Nanobody swaps against a Rhizobiaceae DUF1476 protein

The surface this nanobody covers on its target, a DUF1476 domain-containing protein from Rhizobiaceae, is mostly helical, with aromatic and aliphatic side chains set among acidic and basic ones. All structures and binding effects described here come from computation rather than measurement.

Target sequence: MADFRDRKKAMEDQYFQDAERTLKLKSRHDRLLAKWIAGLIGRDDVAGYADEITDARFKGGGDAGVLSKALADLQAAGHSISEQDVAAKMREFTVEAAEQL

Starting nanobody: QVQLVETGGGSVQAGDSLTLSCAASERTSRIAVIGWYRQVPGKEREPVAALFIDENTTNYADSVEGRFTISRDNAKNTMYLRMSSLKPEDTAVYYCAALRLGSGGSLYKYWGQGTQVTVSS

Structure prediction before any mutation:
Amino acid sequence: MADFRDRKKAMEDQYFQDAERTLKLKSRHDRLLAKWIAGLIGRDDVAGYADEITDARFKGGGDAGVLSKALADLQAAGHSISEQDVAAKMREFTVEAAEQL
Amino acid sequence: QVQLVETGGGSVQAGDSLTLSCAASERTSRIAVIGWYRQVPGKEREPVAALFIDENTTNYADSVEGRFTISRDNAKNTMYLRMSSLKPEDTAVYYCAALRLGSGGSLYKYWGQGTQVTVSS
């Protein structure tokens, strides 16, 4: 019965379960966002750019730091994009990250 | 690699307070979550408290909410668990733990050696 095996696995994962799930969601979101922006600004090193996005998360107090860096990078590359539009894309990628976890 | 060392455990009486400390061997900006877990012999290790570093948000087990407070001192690279209104049921080995977020989204887990907390009636 798959139910017993699934419950046992979930119990064994519970030590960090909520924290790991939250971090995987945020990391997946940051990678999706970085891929989108890298395509717009011509950044070839997508994996390295994703690490920069995630670093902004820890330097800038979470999503606010990510939003600020994303907006600055897009504007520096000549894109006329509003803070509201970047925040909307971030919400879209949060949903996508949750669907793919 | 990051090493975690707990201090501050000991024997106290019900109703007392105790503060645990967890020092990390080196500073790193990639520690994403810091937490405290506890284990009673013969039982599984259970979560007690967690602090998400990026948003400075906390999570507590229902059994300790309102009595325990997790906090961090960035300058000293040290995390704390302030435990008040201690009960005999809080008797356990307490473990400091950390989740580091590596490149490419990898998660690395670190555990301290544990410190004993004993609460007598």

Numbering runs sequentially along each chain, without an antibody scheme. At the start, the binder's CDR1 and CDR2 loops lie near target Leu23 and Phe58, while CDR3 and the framework cover target Phe16. Each trial modifies the current lead, the best design so far, and is compared with it.

Trial 1 swaps phenylalanine 52 to tyrosine in CDR2, where the old ring packs against target Ala19 and Thr22. Predicted affinity is essentially unchanged, and the swap is dropped. Tyrosine keeps Ala19 but loses Thr22, and small gains and losses elsewhere may cancel. The added hydroxyl seems tolerated.

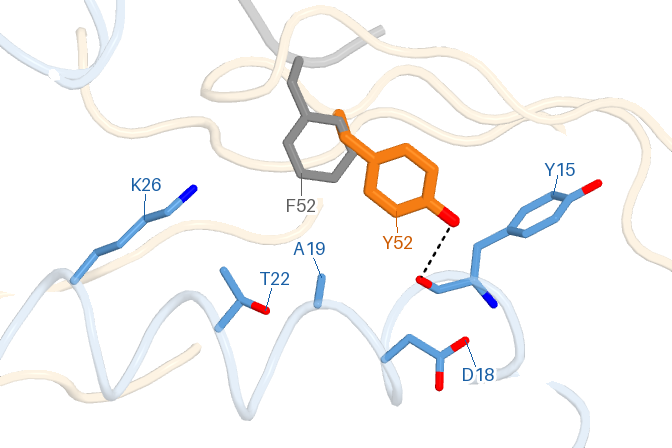
Phenylalanine 52 to tyrosine near target Tyr15, Ala19 and Thr22, with the old side chain gray, the new one orange and target residues blue. Throughout, dashed lines are the polar contacts of just the one model drawn; the text goes by what most predictions agree on, which may be fewer bonds.

Trial 2 changes aspartate 54 to asparagine. This CDR2 aspartate forms salt bridges with target Lys26 and Arg57, lies against Arg57, Phe58 and Gly62, and shares a backbone hydrogen bond with Gly62. The variant outperforms in silico and becomes the current lead. Of those partners, asparagine keeps only Phe58, while binder Arg30 and Ala61 gain hydrogen bonds to target Asp51 and Tyr15. Burying a charge beside an aromatic ring may cost more than the salt bridges repay.

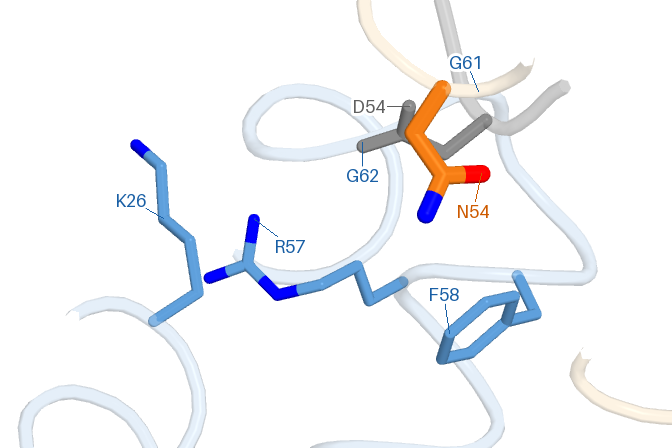
Aspartate 54 to asparagine beside target Lys26, Arg57, Phe58 and Gly62.

Trial 3 takes tyrosine 108 to serine, at a CDR3 position with no lasting target contact. The swap is expected to make little difference and is not kept. Serine finds no partner either, consistent with a position outside the interface.

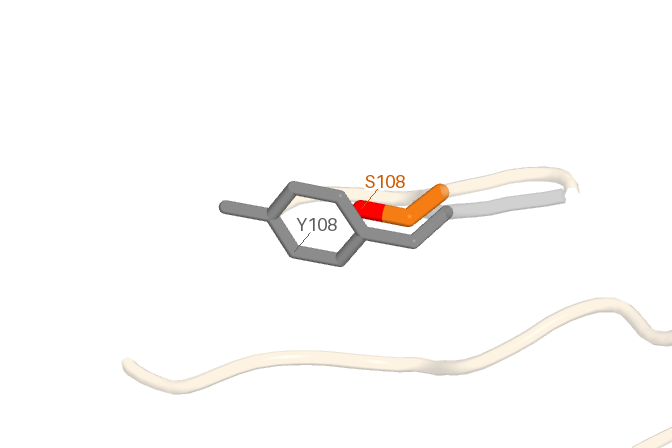
Tyrosine 108 to serine, with no target residue close enough to draw.

Trial 4 pairs phenylalanine 52 to tyrosine with glycine 105 to aspartate in CDR3. The phenylalanine rests on target Ala19, and the glycine grazes Ser27 and Arg31. Predicted affinity increases, and both swaps enter the current lead. Binder Tyr52 makes only light contact, but Asp105 hydrogen-bonds to target Ser27 and forms salt bridges with Arg28 and Arg31. The backbone of binder Gly104 also bonds to Ser27. An acid meeting this basic patch is the likelier source of the gain, although it is not tested alone.

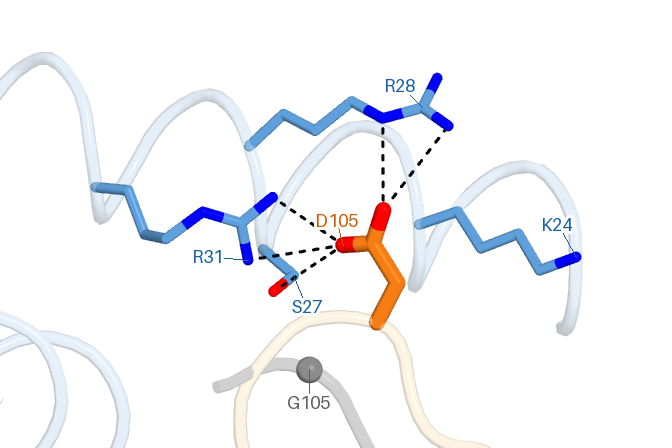
Glycine 105 to aspartate near target Ser27, Arg28 and Arg31.

Trial 5 swaps leucine 99 to tyrosine in CDR3, where leucine nestles among target Phe16, Ala19, Glu20 and Leu23. This design underperforms in silico and is set aside. Tyrosine loses contact with Glu20, and binder Lys109 loses its salt bridge to the same residue. With these neighbors and in this pose, the larger ring may crowd the site.

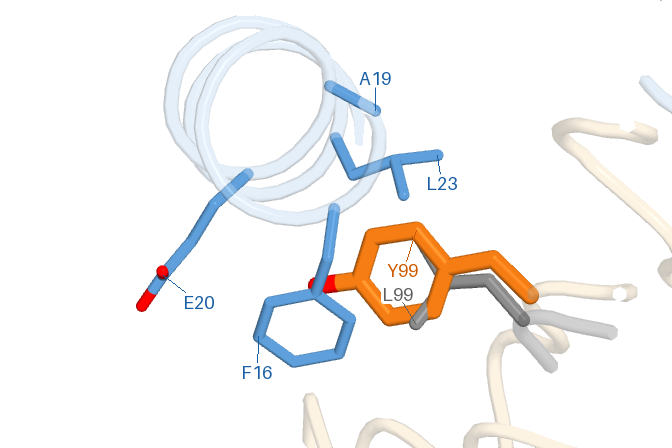
Leucine 99 to tyrosine among target Phe16, Ala19, Glu20 and Leu23.

Trial 6 combines isoleucine 31 to valine, alanine 50 to valine, leucine 99 to proline and serine 103 to arginine. Binder Ile31 brushes target Phe58, Ala50 sits against Tyr15, Leu99 fills the site just described, and Ser103 has no steady partner. The set is expected to hurt greatly and is discarded. No reliable binding arrangement emerges, so contacts cannot explain the loss. Proline could distort the base of CDR3, but any of the swaps may contribute.

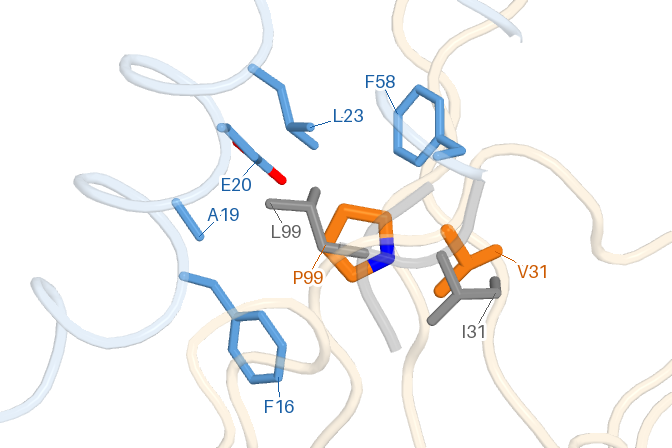
Leucine 99 to proline and isoleucine 31 to valine, with target Phe16, Ala19, Leu23 and Phe58.

Trial 7 makes two CDR3 swaps, alanine 98 to glycine and glycine 104 to aspartate. The alanine lightly touches target Phe16, and the glycine's backbone hydrogen-bonds to Ser27. Predicted affinity decreases, so the current lead stays. Binder Gly98 still brushes Phe16, but Asp104 holds no target contact. The loop may need glycine's flexibility at 104 to present its backbone, though removing the methyl at 98 could also loosen it.

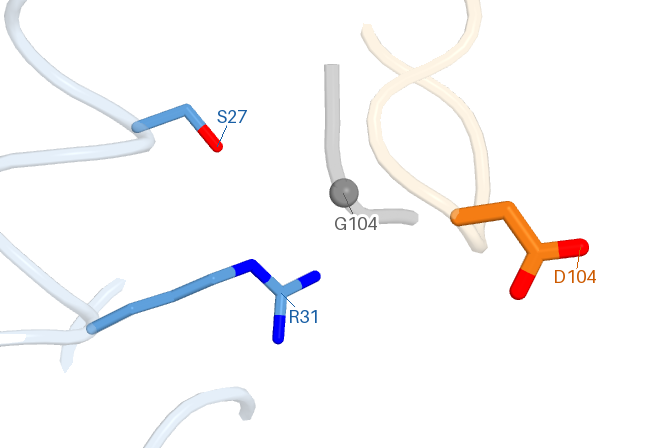
Glycine 104 to aspartate near target Ser27 and Arg31.

Trial 8 brings together asparagine 54 to proline, leucine 99 to tyrosine, serine 103 to histidine and aspartate 105 to glycine. Binder Asn54 lies against target Phe58 and Gly62, Leu99 occupies the site between Phe16 and Leu23, Ser103 lacks a partner, and Asp105 engages Ser27, Arg28 and Arg31. The combination outperforms in silico and is carried forward whole as the current lead.

The binder settles into a shifted pose. Its Pro54 packs against target Arg57 and Phe58, Tyr99 against Ala19, Glu20 and Leu23, and His103 against Asp51, while framework Pro47 reaches Phe16. The salt bridges at 105 are gone. The new arrangement may accommodate the tyrosine that was unfavorable alone, but no single swap can take the credit.

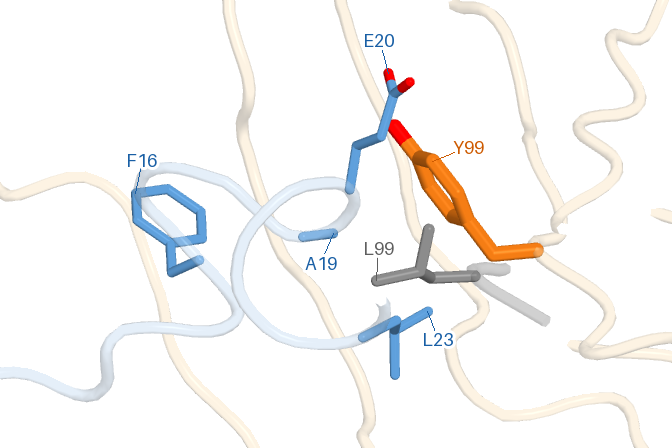
Leucine 99 to tyrosine beside target Phe16, Ala19, Glu20 and Leu23.

Trial 9 changes arginine 30 to valine in CDR1. The arginine forms salt bridges with target Asp51 and Asp55, hydrogen-bonds to the Asp51 backbone, and lies along Thr54 and Phe58. Predicted affinity decreases sharply, and arginine is retained. Valine touches only Phe58, and the pose moves. A short, neutral side chain cannot bridge the two acids, which probably removes an anchor.

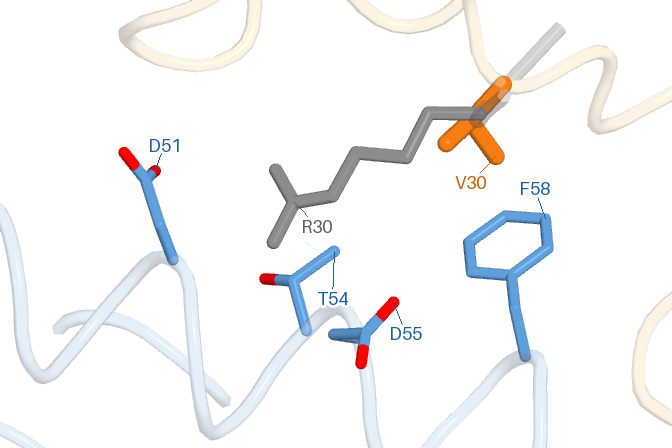
Arginine 30 to valine near target Asp51, Thr54, Asp55 and Phe58.

Trial 10 alters CDR2 with tyrosine 52 to arginine and glutamate 55 to isoleucine. The tyrosine contacts target Tyr15 and Lys26. The glutamate rests on Gly62 and hydrogen-bonds to the backbone of Asp63, despite their like charges. The pair underperforms badly in silico and is dropped. In an altered pose, binder Arg52 contacts target Ala19 and Ile55 only skims Gly61. Losing the ring and the hydrogen bond may outweigh any relief of charge repulsion.

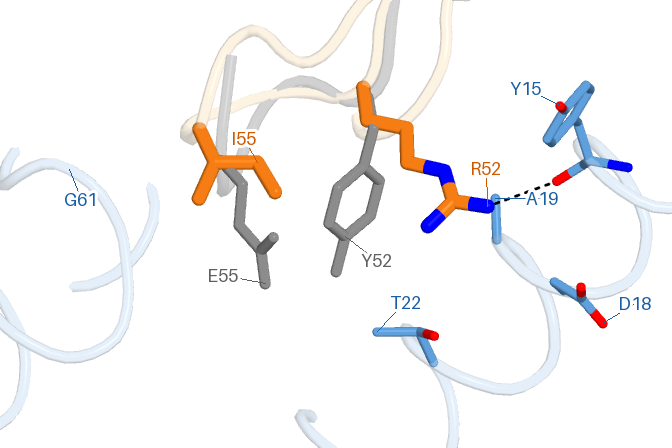
Tyrosine 52 to arginine and glutamate 55 to isoleucine near target Tyr15, Ala19 and Gly61, with the old binder overlaid on the new pose.

Trial 11 introduces arginine 30 to tyrosine, asparagine 59 to tyrosine, histidine 103 to lysine and glycine 104 to arginine. Binder Arg30 bridges target Asp51 and Asp55, Asn59 in CDR2 meets Phe16, His103 meets Asp51, and the Gly104 backbone bonds to Arg31 and Asp51. A large decrease in predicted affinity follows, and nothing is kept. Binder Tyr30 hydrogen-bonds to target Asp55 but cannot form salt bridges, and Lys103 and Arg104 make only glancing contact. Binder Tyr59 spreads over target Glu12, Tyr15 and Phe16, which apparently cannot offset the weakened polar network.

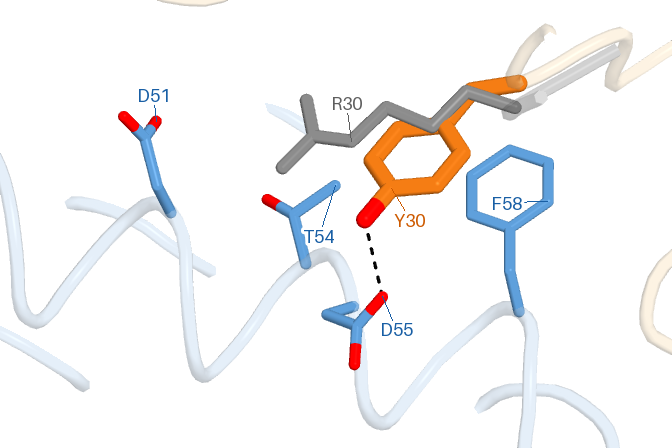
Arginine 30 to tyrosine beside target Asp51, Thr54, Asp55 and Phe58.

Trial 12 tries valine 33 to leucine, tyrosine 52 to phenylalanine, asparagine 59 to tyrosine and glycine 105 to leucine. Binder Val33 in CDR1 contacts target Ala19 and Leu23, Tyr52 contacts Tyr15 and Lys26, Asn59 meets Phe16, and Gly105 grazes Ser27. These swaps are expected to hurt substantially and are left behind. The binder repositions, with its Leu33 on target Ala19, Phe52 on Leu23, Tyr59 on Tyr15 and Leu105 on Ser27. Added bulk may disturb a close fit, though the cause is not isolated.

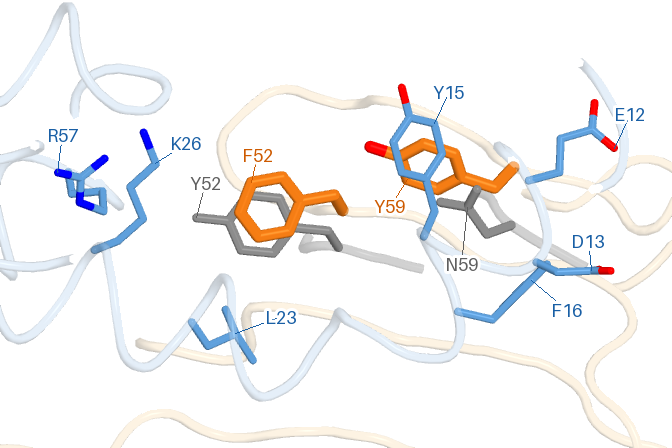
Tyrosine 52 to phenylalanine and asparagine 59 to tyrosine near target Tyr15, Phe16, Leu23 and Lys26.

Trial 13 couples proline 54 to isoleucine with tyrosine 99 to glutamate. The proline lies against target Arg57 and Phe58, and the tyrosine against Ala19, Glu20 and Leu23. The variant underperforms in silico, leaving the current lead in place. Isoleucine keeps both of proline's partners as the pose shifts, but binder Glu99 lands on target Phe16, close to the like charge of Glu20. Repulsion and lost hydrophobic packing are plausible causes.

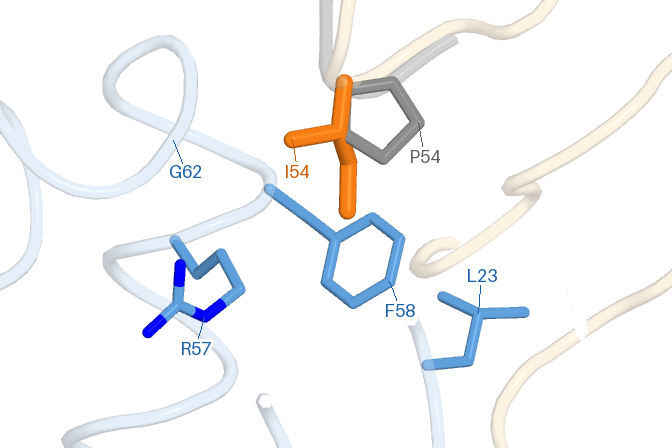
Proline 54 to isoleucine near target Arg57 and Phe58, with the old binder overlaid on the new pose.

Trial 14 swaps asparagine 59 to leucine and leucine 107 to tyrosine. The asparagine touches target Phe16, while the CDR3 leucine fits against Glu20, Leu23 and Lys24. Predicted affinity decreases steeply, and neither swap stays. Binder Leu59 contacts target Tyr15 instead, Tyr107 loses Glu20, and Tyr99 comes away from Ala19. These modest changes do not fully explain so large a drop.

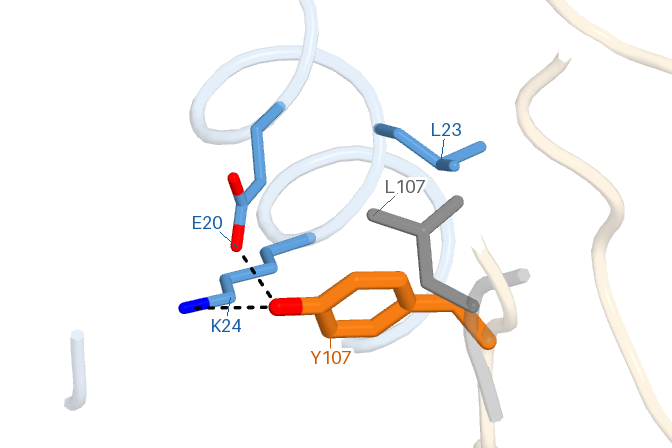
Leucine 107 to tyrosine beside target Glu20, Leu23 and Lys24.

Trial 15 takes tyrosine 52 to proline, removing a ring that spans target Tyr15 and Lys26. The swap is expected to hurt severely and is not adopted. Proline reaches only Ala19, the pose moves, and binder Glu55 loses its hold on target Gly62 and Asp63. Proline's short reach and constrained backbone probably both unsettle CDR2.

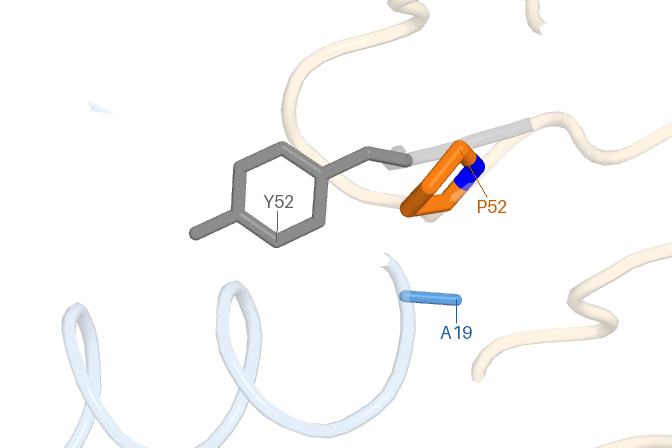
Tyrosine 52 to proline near target Ala19, with the old binder overlaid on the new pose.

Trial 16 joins tyrosine 99 to leucine with lysine 109 to histidine, both in CDR3. The tyrosine covers target Ala19, Glu20 and Leu23, while the lysine now has no steady partner. Predicted affinity decreases, and the pair is dropped. Histidine gains a hydrogen bond to Glu20, but the pose shifts and leucine keeps only Ala19. This version of the interface may need the larger ring, although the histidine could share the blame.

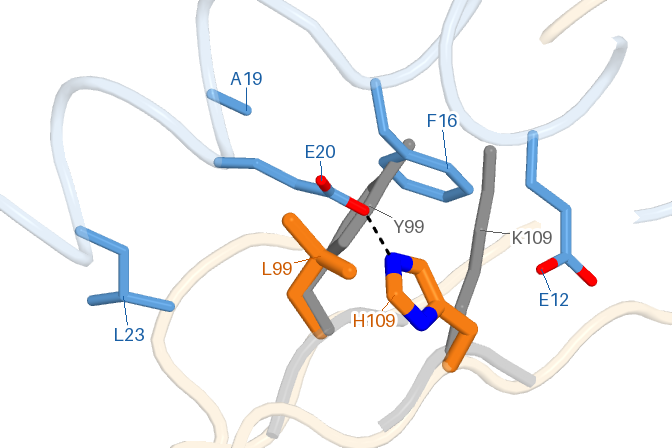
Tyrosine 99 to leucine and lysine 109 to histidine near target Ala19, Glu20 and Leu23, with the old binder overlaid on the new pose.

The best design overall comes from trial 8. It far outperforms the start in silico, with a confidently predicted interface, and differs from it by phenylalanine 52 to tyrosine, aspartate 54 to proline, leucine 99 to tyrosine and serine 103 to histidine.

Final nanobody: QVQLVETGGGSVQAGDSLTLSCAASERTSRIAVIGWYRQVPGKEREPVAALYIPENTTNYADSVEGRFTISRDNAKNTMYLRMSSLKPEDTAVYYCAAYRLGHGGSLYKYWGQGTQVTVSS

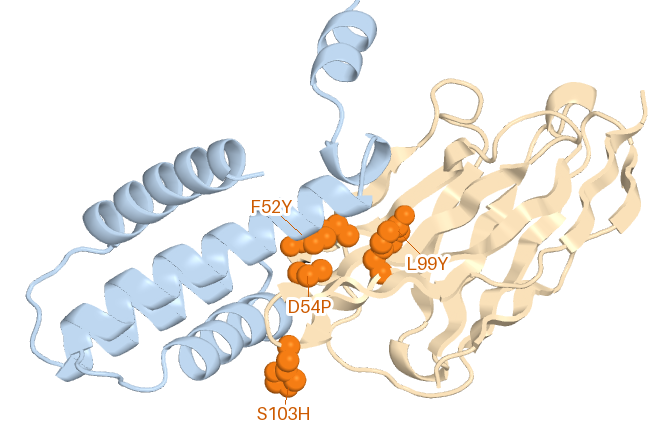
The final complex, with the target pale blue, the binder pale orange and the side chains that differ from the start as orange spheres.

Against this target, the predictions favor a charged anchor beside closely fitted hydrophobic packing. The clearest preferences are binder Arg30, reaching target Asp51 and Asp55, and an aromatic ring at binder position 52, since a single swap removing either causes a large predicted loss. Binder position 54 does better uncharged beside target Phe58. Position 99 suits a hydrophobic side chain over target Ala19 and Leu23, with the choice of leucine or tyrosine apparently depending on its neighbors.

With less certainty, because the evidence comes from combined swaps, the predictions favor keeping binder Val33 and Leu107 against target Leu23, Asn59 against Phe16, Glu55 at the Asp63 backbone, and His103 and Gly104 beside Asp51. They argue against proline at binder position 52 and, more tentatively, against proline or an acid at 99, bulky hydrophobic groups at 59 and charged side chains at 104.